# Minibinder variants against fatty acid binding protein 12

The target was fatty acid binding protein 12.

Target sequence: MVDQLQGTWKSISCENFEEYMKELGIGRARRKLGCLAKPTVTISTQEGLITIKTRSIFKNNEISFKLGEEFEENTPGGHKTKSVVNLDNDCLIQVQDWNGKETTIKRKVVDGKMVVESAVNNVICTRTYERVQTNSASNS

Starting binder sequence: EPPLFADMNPDEVYNFFKNRPELLGPGDWDDVLEELQESTGKKTFTKDEFKKEFHKMVQSFVLFMHVHQ

Computed backbone of the complex, before any changes:
């Protein structure tokens, strides 16, 4: 269920990310830069709208969508991606067109951690997140 | 609270990594130069040209990193 995915999650590990990037044509230097990211992801829902906020050293980003409805994202430099997201067996499955290649992103909770599997062709990258218990900003 | 790469200018991105060799060491900078040479077709860069192209390289991951959250 999407309810299990709701909350704030911080990346704690990533497996096979370099091979995934290599499959997408990313050069060695950029692959090194990508491996520096430790994103924090916040997932929320309201009246069927799913919002995924990503915070990282690169940029804060936000997407909002409804299951089964295609959406686009405009990025710096005028590039666009198209995605559709569906729910299957408690797994949030996003199919995305990235530079003419199809990628899939599967998000599921396993043993209290969010496991995100990104795939292109036969290359799978797995990023594991732990739930963040957010302290109130007023305590800062 | 830390500045995001998306909000940094070329000097700021360069200095961020220059001051943190544990993130990008000398060999990693050689890899950066090689990739910039391949993407631009240029063999040499002035310092300002290098910073500008490196900034573009860093900025290129905004969408890509979205795919992996």
């Amino acid at each position: 269920m999407v309810d299990q995915l709701q909350g704030t999650w911080k990346s704690i590990s990533c497996e096979n990310f370099e091979e995934y990037m290599k499959e997408l044509g990313i050069g060695r230097a950029r692959r090194k830069l990508g491996c520096l990211a430790k994103p924090t992801v916040t997932i929320s829902t309201q009246e069927g709208l799913i919002t995924i906020k990503t915070r990282s050293i690169f940029k804060n980003n936000e997407i909002s969508f409804k299951l089964g409805e295609e959406f686009e994202e405009n990025t710096p430099g005028g590039h666009k991606t198209k995605s559709v997201v569906n729910l299957d067996n408690d797994c949030l499955i996003q199919v995305q067109d990235w530079n003419g290649k199809e990628t899939t992103i599967k998000r599921k909770v396993v043993d209290g951690k969010m496991v995100v599997e990104s795939a292109v062709n036969n290359v799978i990258c797995t990023r594991t997140y732990e739930r963040v218990q957010t302290n109130s900003a007023s305590n800062s | 609270e830390p500045p995001l790469f998306a909000d940094m200018n070329p000097d700021e991105v360069y200095n961020f990594f220059k001051n943190r060799p544990e993130l990008l060491g000398p060999g990693d900078w050689d890899d950066v130069l090689e990739e910039l040479q391949e993407s631009t077709g240029k063999k040499t860069f002035t310092k300002d040209e290098f910073k500008k192209e490196f900034h573009k390289m860093v900025q290129s991951f905004v969408l890509f990193m979205h795919v992996h959250q």

All structures and binding outcomes described here were computed, and none was measured.

## 1. Binder positions 5 and 63

Mutating F to M at position 5 and L to I at position 63 left the ranking about the same, and the starting design remained the running best. In the binder's N-terminal loop, M5 kept the contacts of F5 with target I57 and F58 and added a backbone hydrogen bond to F58. In helix 3, I63 lay against target P76, whereas L63 had touched T75. These conservative hydrophobic exchanges appeared to be tolerated.

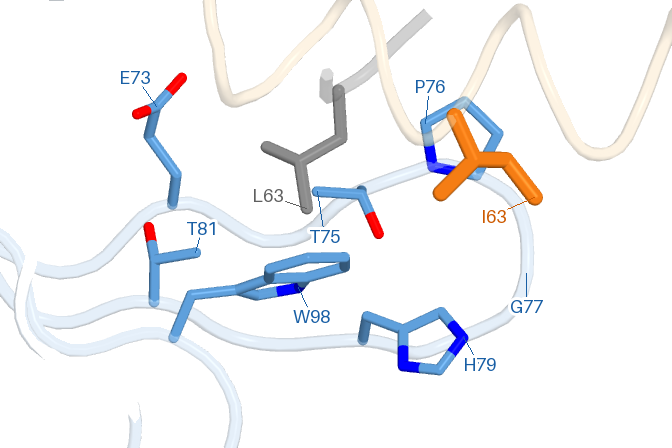
L to I at position 63, with the old side chain in gray, the new one in orange and target residues, including T75 and P76, in blue. Here and below, any dashes link polar atoms that lie close in one sampled model; the discussion ignores those that don't recur across predictions.

## 2. Binder positions 6 and 60

With A to E at position 6 and S to W at position 60, predicted affinity was essentially unchanged, and neither mutation was kept. E6 preserved the hydrogen bond to target F58, which ran between backbones. In helix 3, S60 had only grazed target R30, while the larger W60 reached I26, R30, P76 and W98. Binder F61 lost its contact with I26, so the new packing may partly have replaced the old.

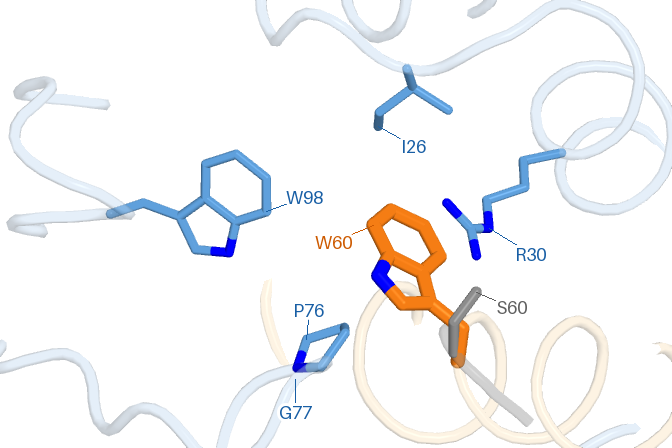
S to W at position 60, with target I26, R30, P76 and W98.

## 3. Binder positions 35 and 58

The variant with E to L at position 35 and V to M at position 58 ranked far lower and was discarded. In helix 2, E35 had formed a salt bridge with target R30 and a hydrogen bond to the backbone of A29. In helix 3, V58 had made only marginal contact with target L33. The variant could not be placed reliably on the target, so its contacts were unknown. Loss of the carboxylate was a plausible cause, although the mutations were not separated.

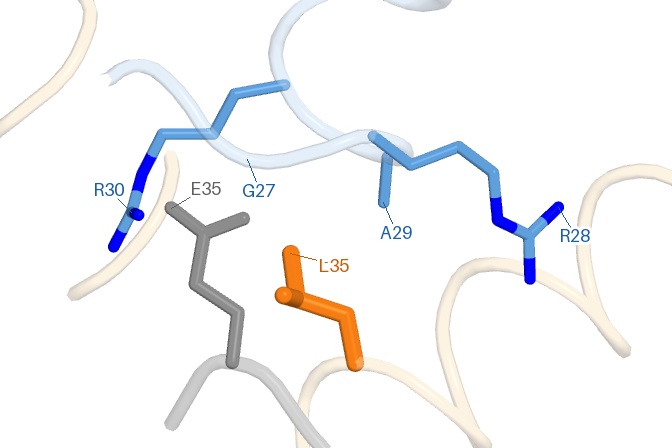
E to L at position 35, with target G27, R28, A29 and R30.

## 4. Binder positions 63 and 64

Combining L to I at position 63 with F to L at position 64 gave a comparable predicted binder, and the running best stood. I63 touched target T75 and P76. F64 had nestled among target F17, M21, L24, I26 and W98, of which the smaller L64 retained M21 and I26. The ranking thus seemed to tolerate some loss of packing here.

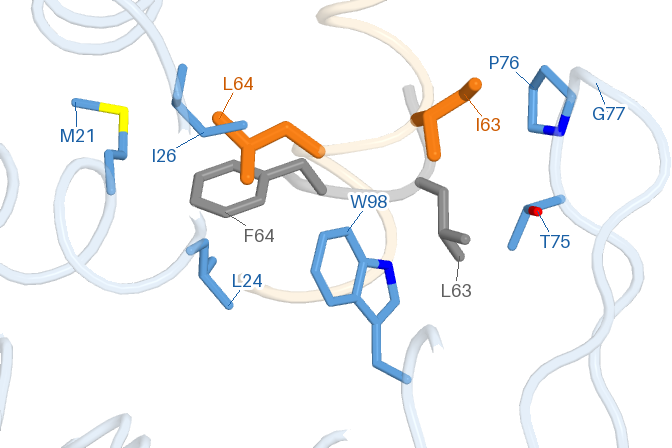
F to L at position 64 and L to I at position 63, with target M21, I26, T75 and P76.

## 5. Binder positions 58 and 60

A design carrying V to M at position 58 and S to H at position 60 ranked about level with the running best and was not retained. Both original side chains had been at the fringe of the interface. M58 now reached target R30 and L33, and H60 reached target W98, without evident benefit. Tolerance of M58 here suggested that the mutation at position 35 had driven the drop in trial 3.

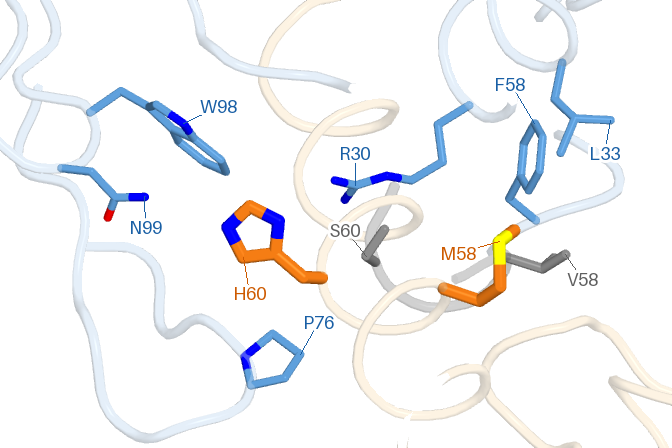
S to H at position 60 and V to M at position 58, with target R30, L33 and W98.

## 6. Binder positions 5 and 63

Predicted affinity increased with F to L at position 5 and L to D at position 63, and this variant became the running best. L5 preserved the contacts of F5 with target I57 and F58. Where L63 had simply rested against target T75, D63 hydrogen-bonded to T75 and the backbone of G77 and also touched P76. Binder E35 gained a hydrogen bond to the backbone of target R28. A carboxylate can accept hydrogen bonds from hydroxyls and backbone amides, which made D63 the likelier contributor, though it was not tested alone.

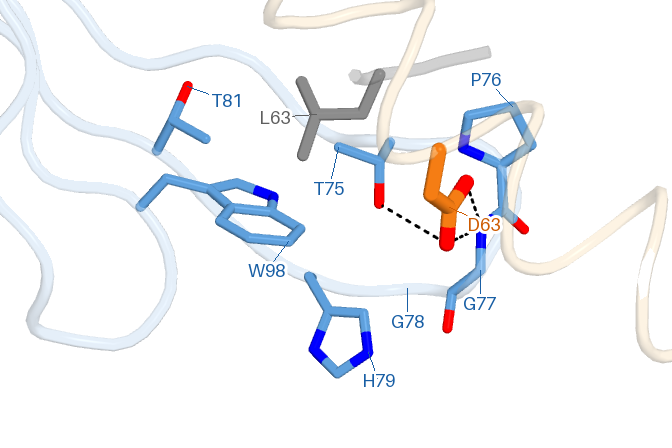
L to D at position 63, with target T75, P76, G77 and H79.

## 7. Binder positions 6 and 68

Changing A to Y at position 6 and H to Y at position 68 made little difference to the ranking, so the trial 6 design was kept. Y6 maintained the loop's contacts and added target P76. In helix 3, Y68 exchanged the histidine's hydrogen bond to target Y20 for one to R127 and extended its packing to target F17, S118 and C125. These gains and losses may have offset each other.

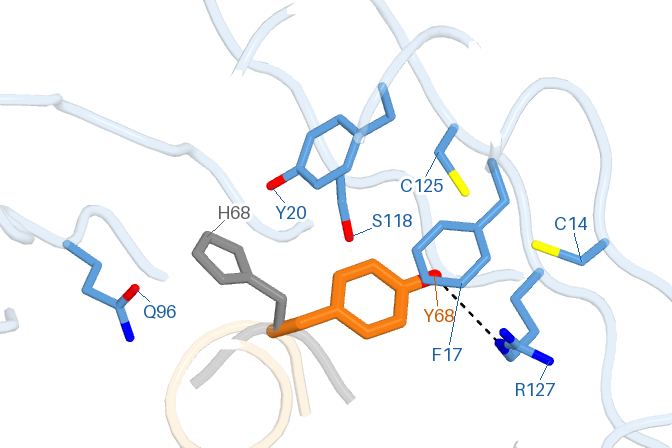
H to Y at position 68, with target F17, Y20, S118, C125 and R127.

## 8. Binder positions 17 and 23

The mutations F to L at position 17 and L to I at position 23 produced a poorer predicted binder, which was set aside. L17 in helix 1 still touched target L33, and I23 in the following loop still touched target L36. Binder E35 and M57, however, no longer packed against target A29. The altered side-chain shapes may have shifted how the binder sat on this target helix.

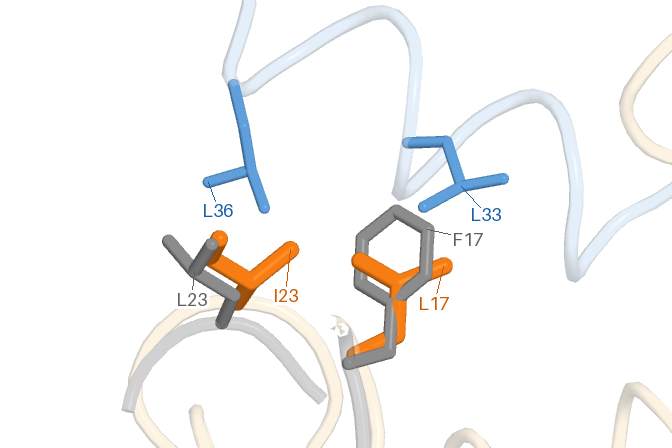
L to I at position 23 and F to L at position 17, with target L33 and L36.

## 9. Binder positions 5 and 35

With L to N at position 5 and E to Y at position 35, the design was expected to be a much weaker binder and was dropped. The polar N5 lost the leucine's hold on target I57 and F58, and binder A6 lost its backbone hydrogen bond to F58. Y35 touched target A29 but made neither the salt bridge to R30 nor the hydrogen bonds to the target backbone. Either disruption could have explained the result.

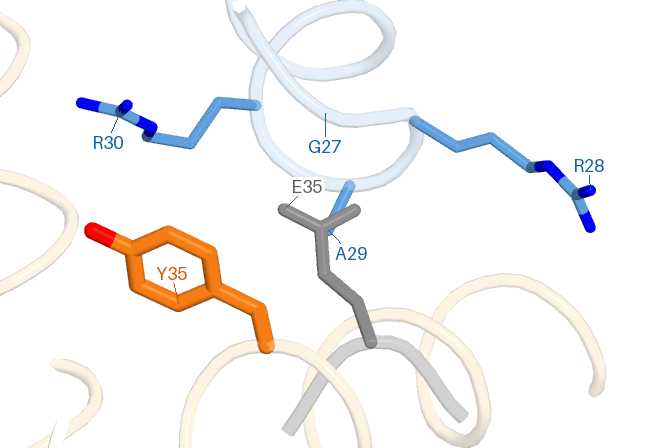
E to Y at position 35, with target R28, A29 and R30.

## 10. Binder positions 6 and 17

Predicted affinity decreased sharply with A to L at position 6 and F to I at position 17, and the running best was unchanged. L6 kept the alanine's contacts and added target P76. I17 only brushed target L33, against which the phenylalanine had packed, and binder E35 lost its hydrogen bond to target R28 and its packing with A29. Together with trial 8, this suggested that the aromatic ring helped seat the binder, although an effect of L6 was not excluded.

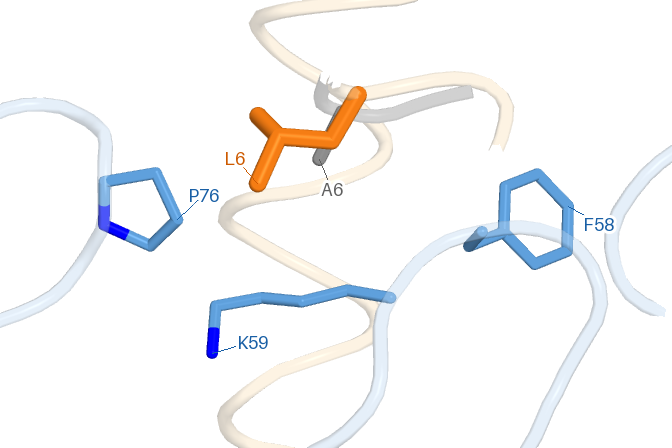
A to L at position 6, with target F58, K59 and P76.

## 11. Binder positions 17 and 35

The variant with F to G at position 17 and E to S at position 35 ranked worse and was not carried forward. G17 had no side chain to reach target L33. The short, neutral S35 lost the salt bridge and hydrogen bonds, leaving a faint contact with target A29. Both losses were consistent with a decline, but the contacts did not explain why it was smaller than in trials 9 and 10.

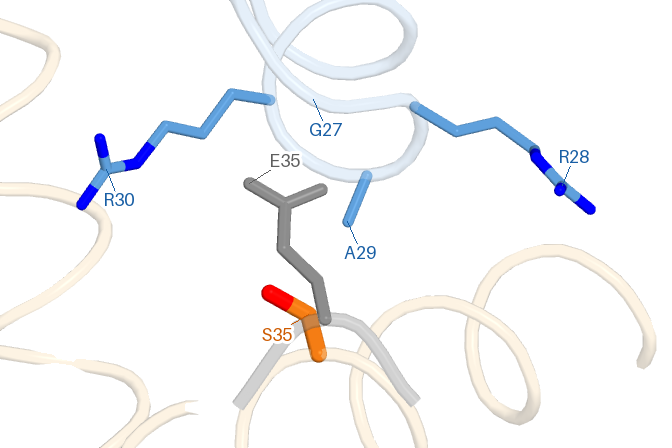
E to S at position 35, with target R28, A29 and R30.

## 12. Binder positions 28 and 39

Mutating D to G at position 28 and S to D at position 39 gave a far better predicted binder, which became the running best. In the loop before helix 2, G28 gave up the aspartate's salt bridge with target K32. Within helix 2, S39 had made no lasting target contact, whereas D39 formed a salt bridge with target R30. Binder E35 also gained a hydrogen bond to the R30 backbone, binder F17 reached target L36, and binder H66 hydrogen-bonded to target K59. Added negative charge beside R30 probably helped, but glycine may also have let the loop settle differently.

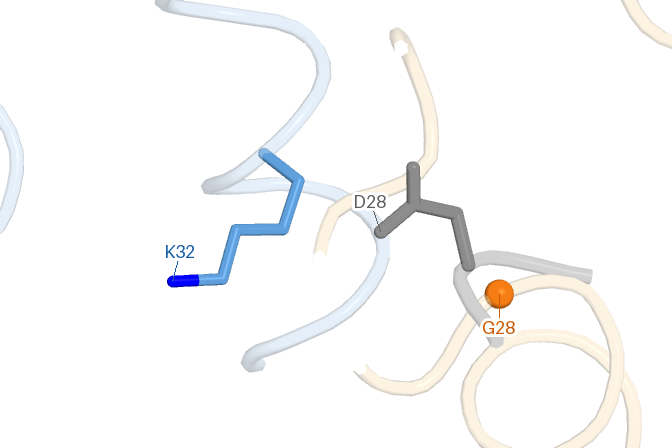
D to G at position 28, with target K32.

## 13. Binder positions 65 and 69

The pair M to W at position 65 and Q to Y at position 69 ranked far worse and was rejected. In helix 3, W65 kept the methionine's contacts with target F17 and F58 and added G34, A37, P39 and a hydrogen bond to S56. The terminal Y69 lost the glutamine's hydrogen bonds to target S56 and K59, while its backbone bonded to R107. Binder D63 lost its hydrogen bonds to target T75 and G77, suggesting that the added bulk had displaced helix 3.

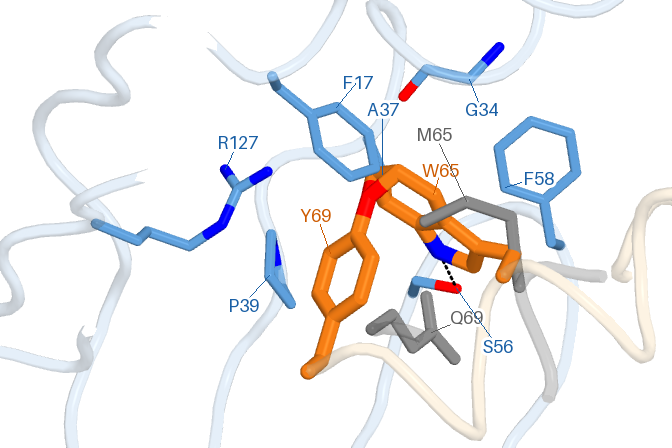
Q to Y at position 69 and M to W at position 65, with target F17, P39, S56 and F58.

## 14. Binder positions 32 and 35

After V to W at position 32 and E to W at position 35, predicted affinity decreased greatly, and the trial 12 design remained the running best. V32 had scarcely met target A29, while W32 lay against target K32 and L33. W35 contacted target R28, A29 and K32 but lacked the glutamate's salt bridge and hydrogen bonds. Aromatic packing apparently did not compensate, even with a new salt bridge between binder E38 and target R28.

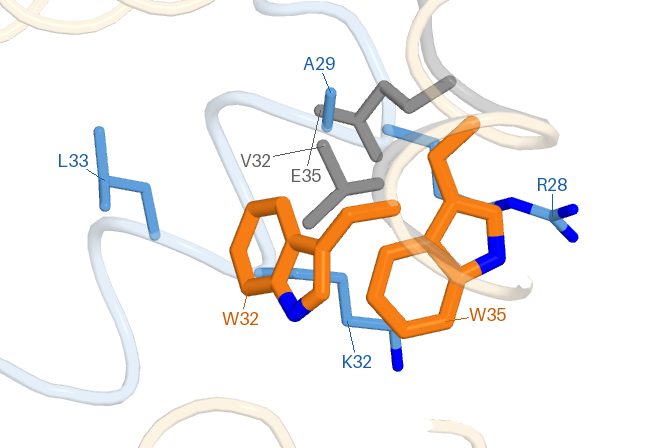
E to W at position 35 and V to W at position 32, with the old binder superimposed on the new pose beside target R28, A29, K32 and L33.

## 15. Binder positions 57 and 58

A much poorer predicted binder resulted from M to E at position 57 and V to L at position 58, and neither mutation was kept. In helix 3, E57 replaced the methionine's packing against target A29 and R30 with a salt bridge to R30. L58, like the valine, hardly engaged target L33, and binder F17 and L23 lost contact with target L36. With binder E35 and D39 already paired with R30, another carboxylate may have crowded like charges while sacrificing nonpolar packing.

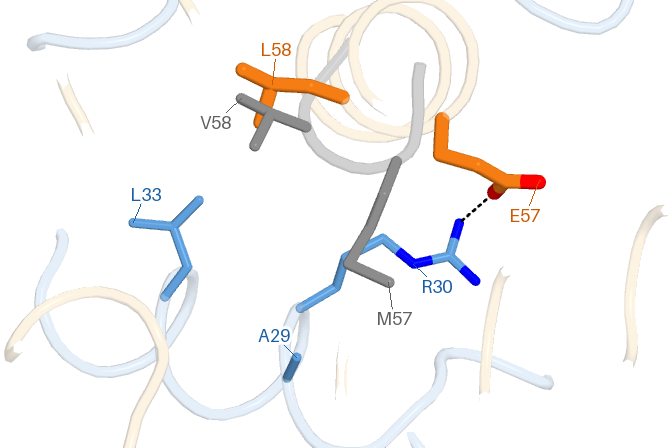
M to E at position 57 and V to L at position 58, with target A29, R30 and L33.

## 16. Binder positions 25 and 61

The design with G to Q at position 25 and F to M at position 61 ranked higher and became the running best. Q25, like the glycine, only skimmed target K32, but the backbones of its loop neighbors L24 and P26 now hydrogen-bonded to that lysine, and binder D31 formed a salt bridge with it. In helix 3, M61 kept contact with target I26, R30 and L33 while giving up M21, G34 and F58. The gain may have come from the polar network around K32, which either mutation could have encouraged.

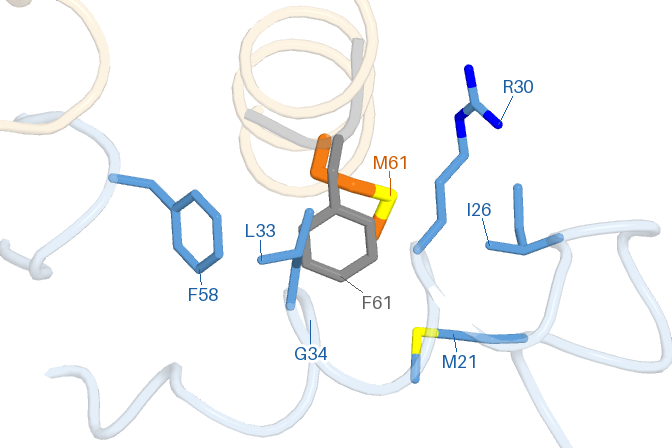
F to M at position 61, with target M21, I26, R30, L33 and F58.

## 17. Binder positions 27 and 32

Predicted affinity held roughly steady with G to D at position 27 and V to M at position 32, and the running best was retained. Both original residues had been peripheral. D27 formed a salt bridge with target R28, and M32 settled against target A29 and L33. These gains may have been balanced by the loss of the hydrogen bond from binder P26 to target K32 and of the contact between binder F16 and target I57.

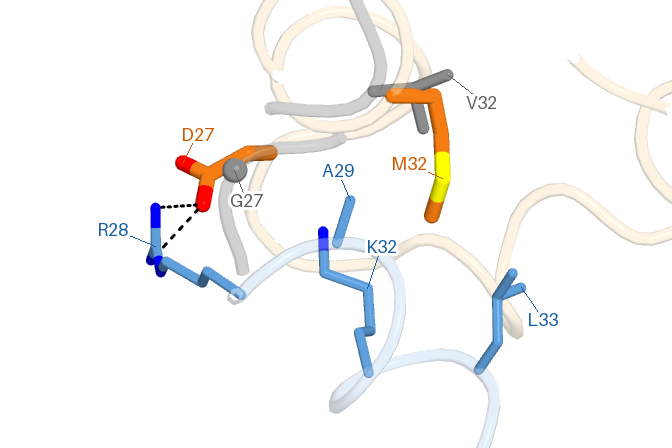
V to M at position 32 and G to D at position 27, with target R28, A29, K32 and L33.

## Final design and predicted preferences

The best design overall came from trial 16 and ranked far higher than the start. It carried F to L at position 5, G to Q at position 25, D to G at position 28, S to D at position 39, F to M at position 61 and L to D at position 63.

Final binder sequence: EPPLLADMNPDEVYNFFKNRPELLQPGGWDDVLEELQEDTGKKTFTKDEFKKEFHKMVQSMVDFMHVHQ

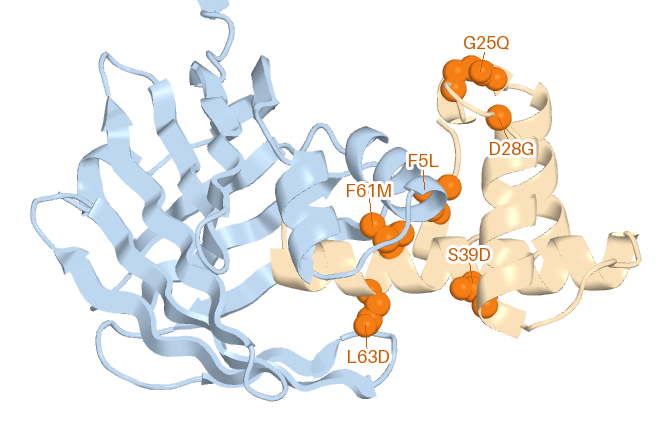
The final complex, with the target in pale blue, the binder in pale orange and side chains that differ from the start as orange spheres.

Because mutations were made in pairs, preferences at single positions remained inferences. The predictions favored acidic side chains on binder helix 2 facing the target's basic helix: E35 at R30 and the adjacent backbone, D39 at R30, and D31 at R28 and K32. They also favored an aspartate at binder position 63, which in the final model hydrogen-bonded to target T75, G77 and H79.

Around these polar contacts, the predictions favored nonpolar packing. Binder F17, L23, M57 and M61 covered the target helix around L33 and L36, while binder F64 and M65 met target F17. A hydrophobic residue at binder position 5 supported the loop's backbone pairing with target I57 and F58.

The changes to avoid, as judged by the predictions, were replacing binder E35 or F17, placing asparagine at position 5 or glutamate at position 57, and introducing large aromatics at positions 65 and 69 together. Extra packing from position 60 or 68 brought no evident predicted benefit.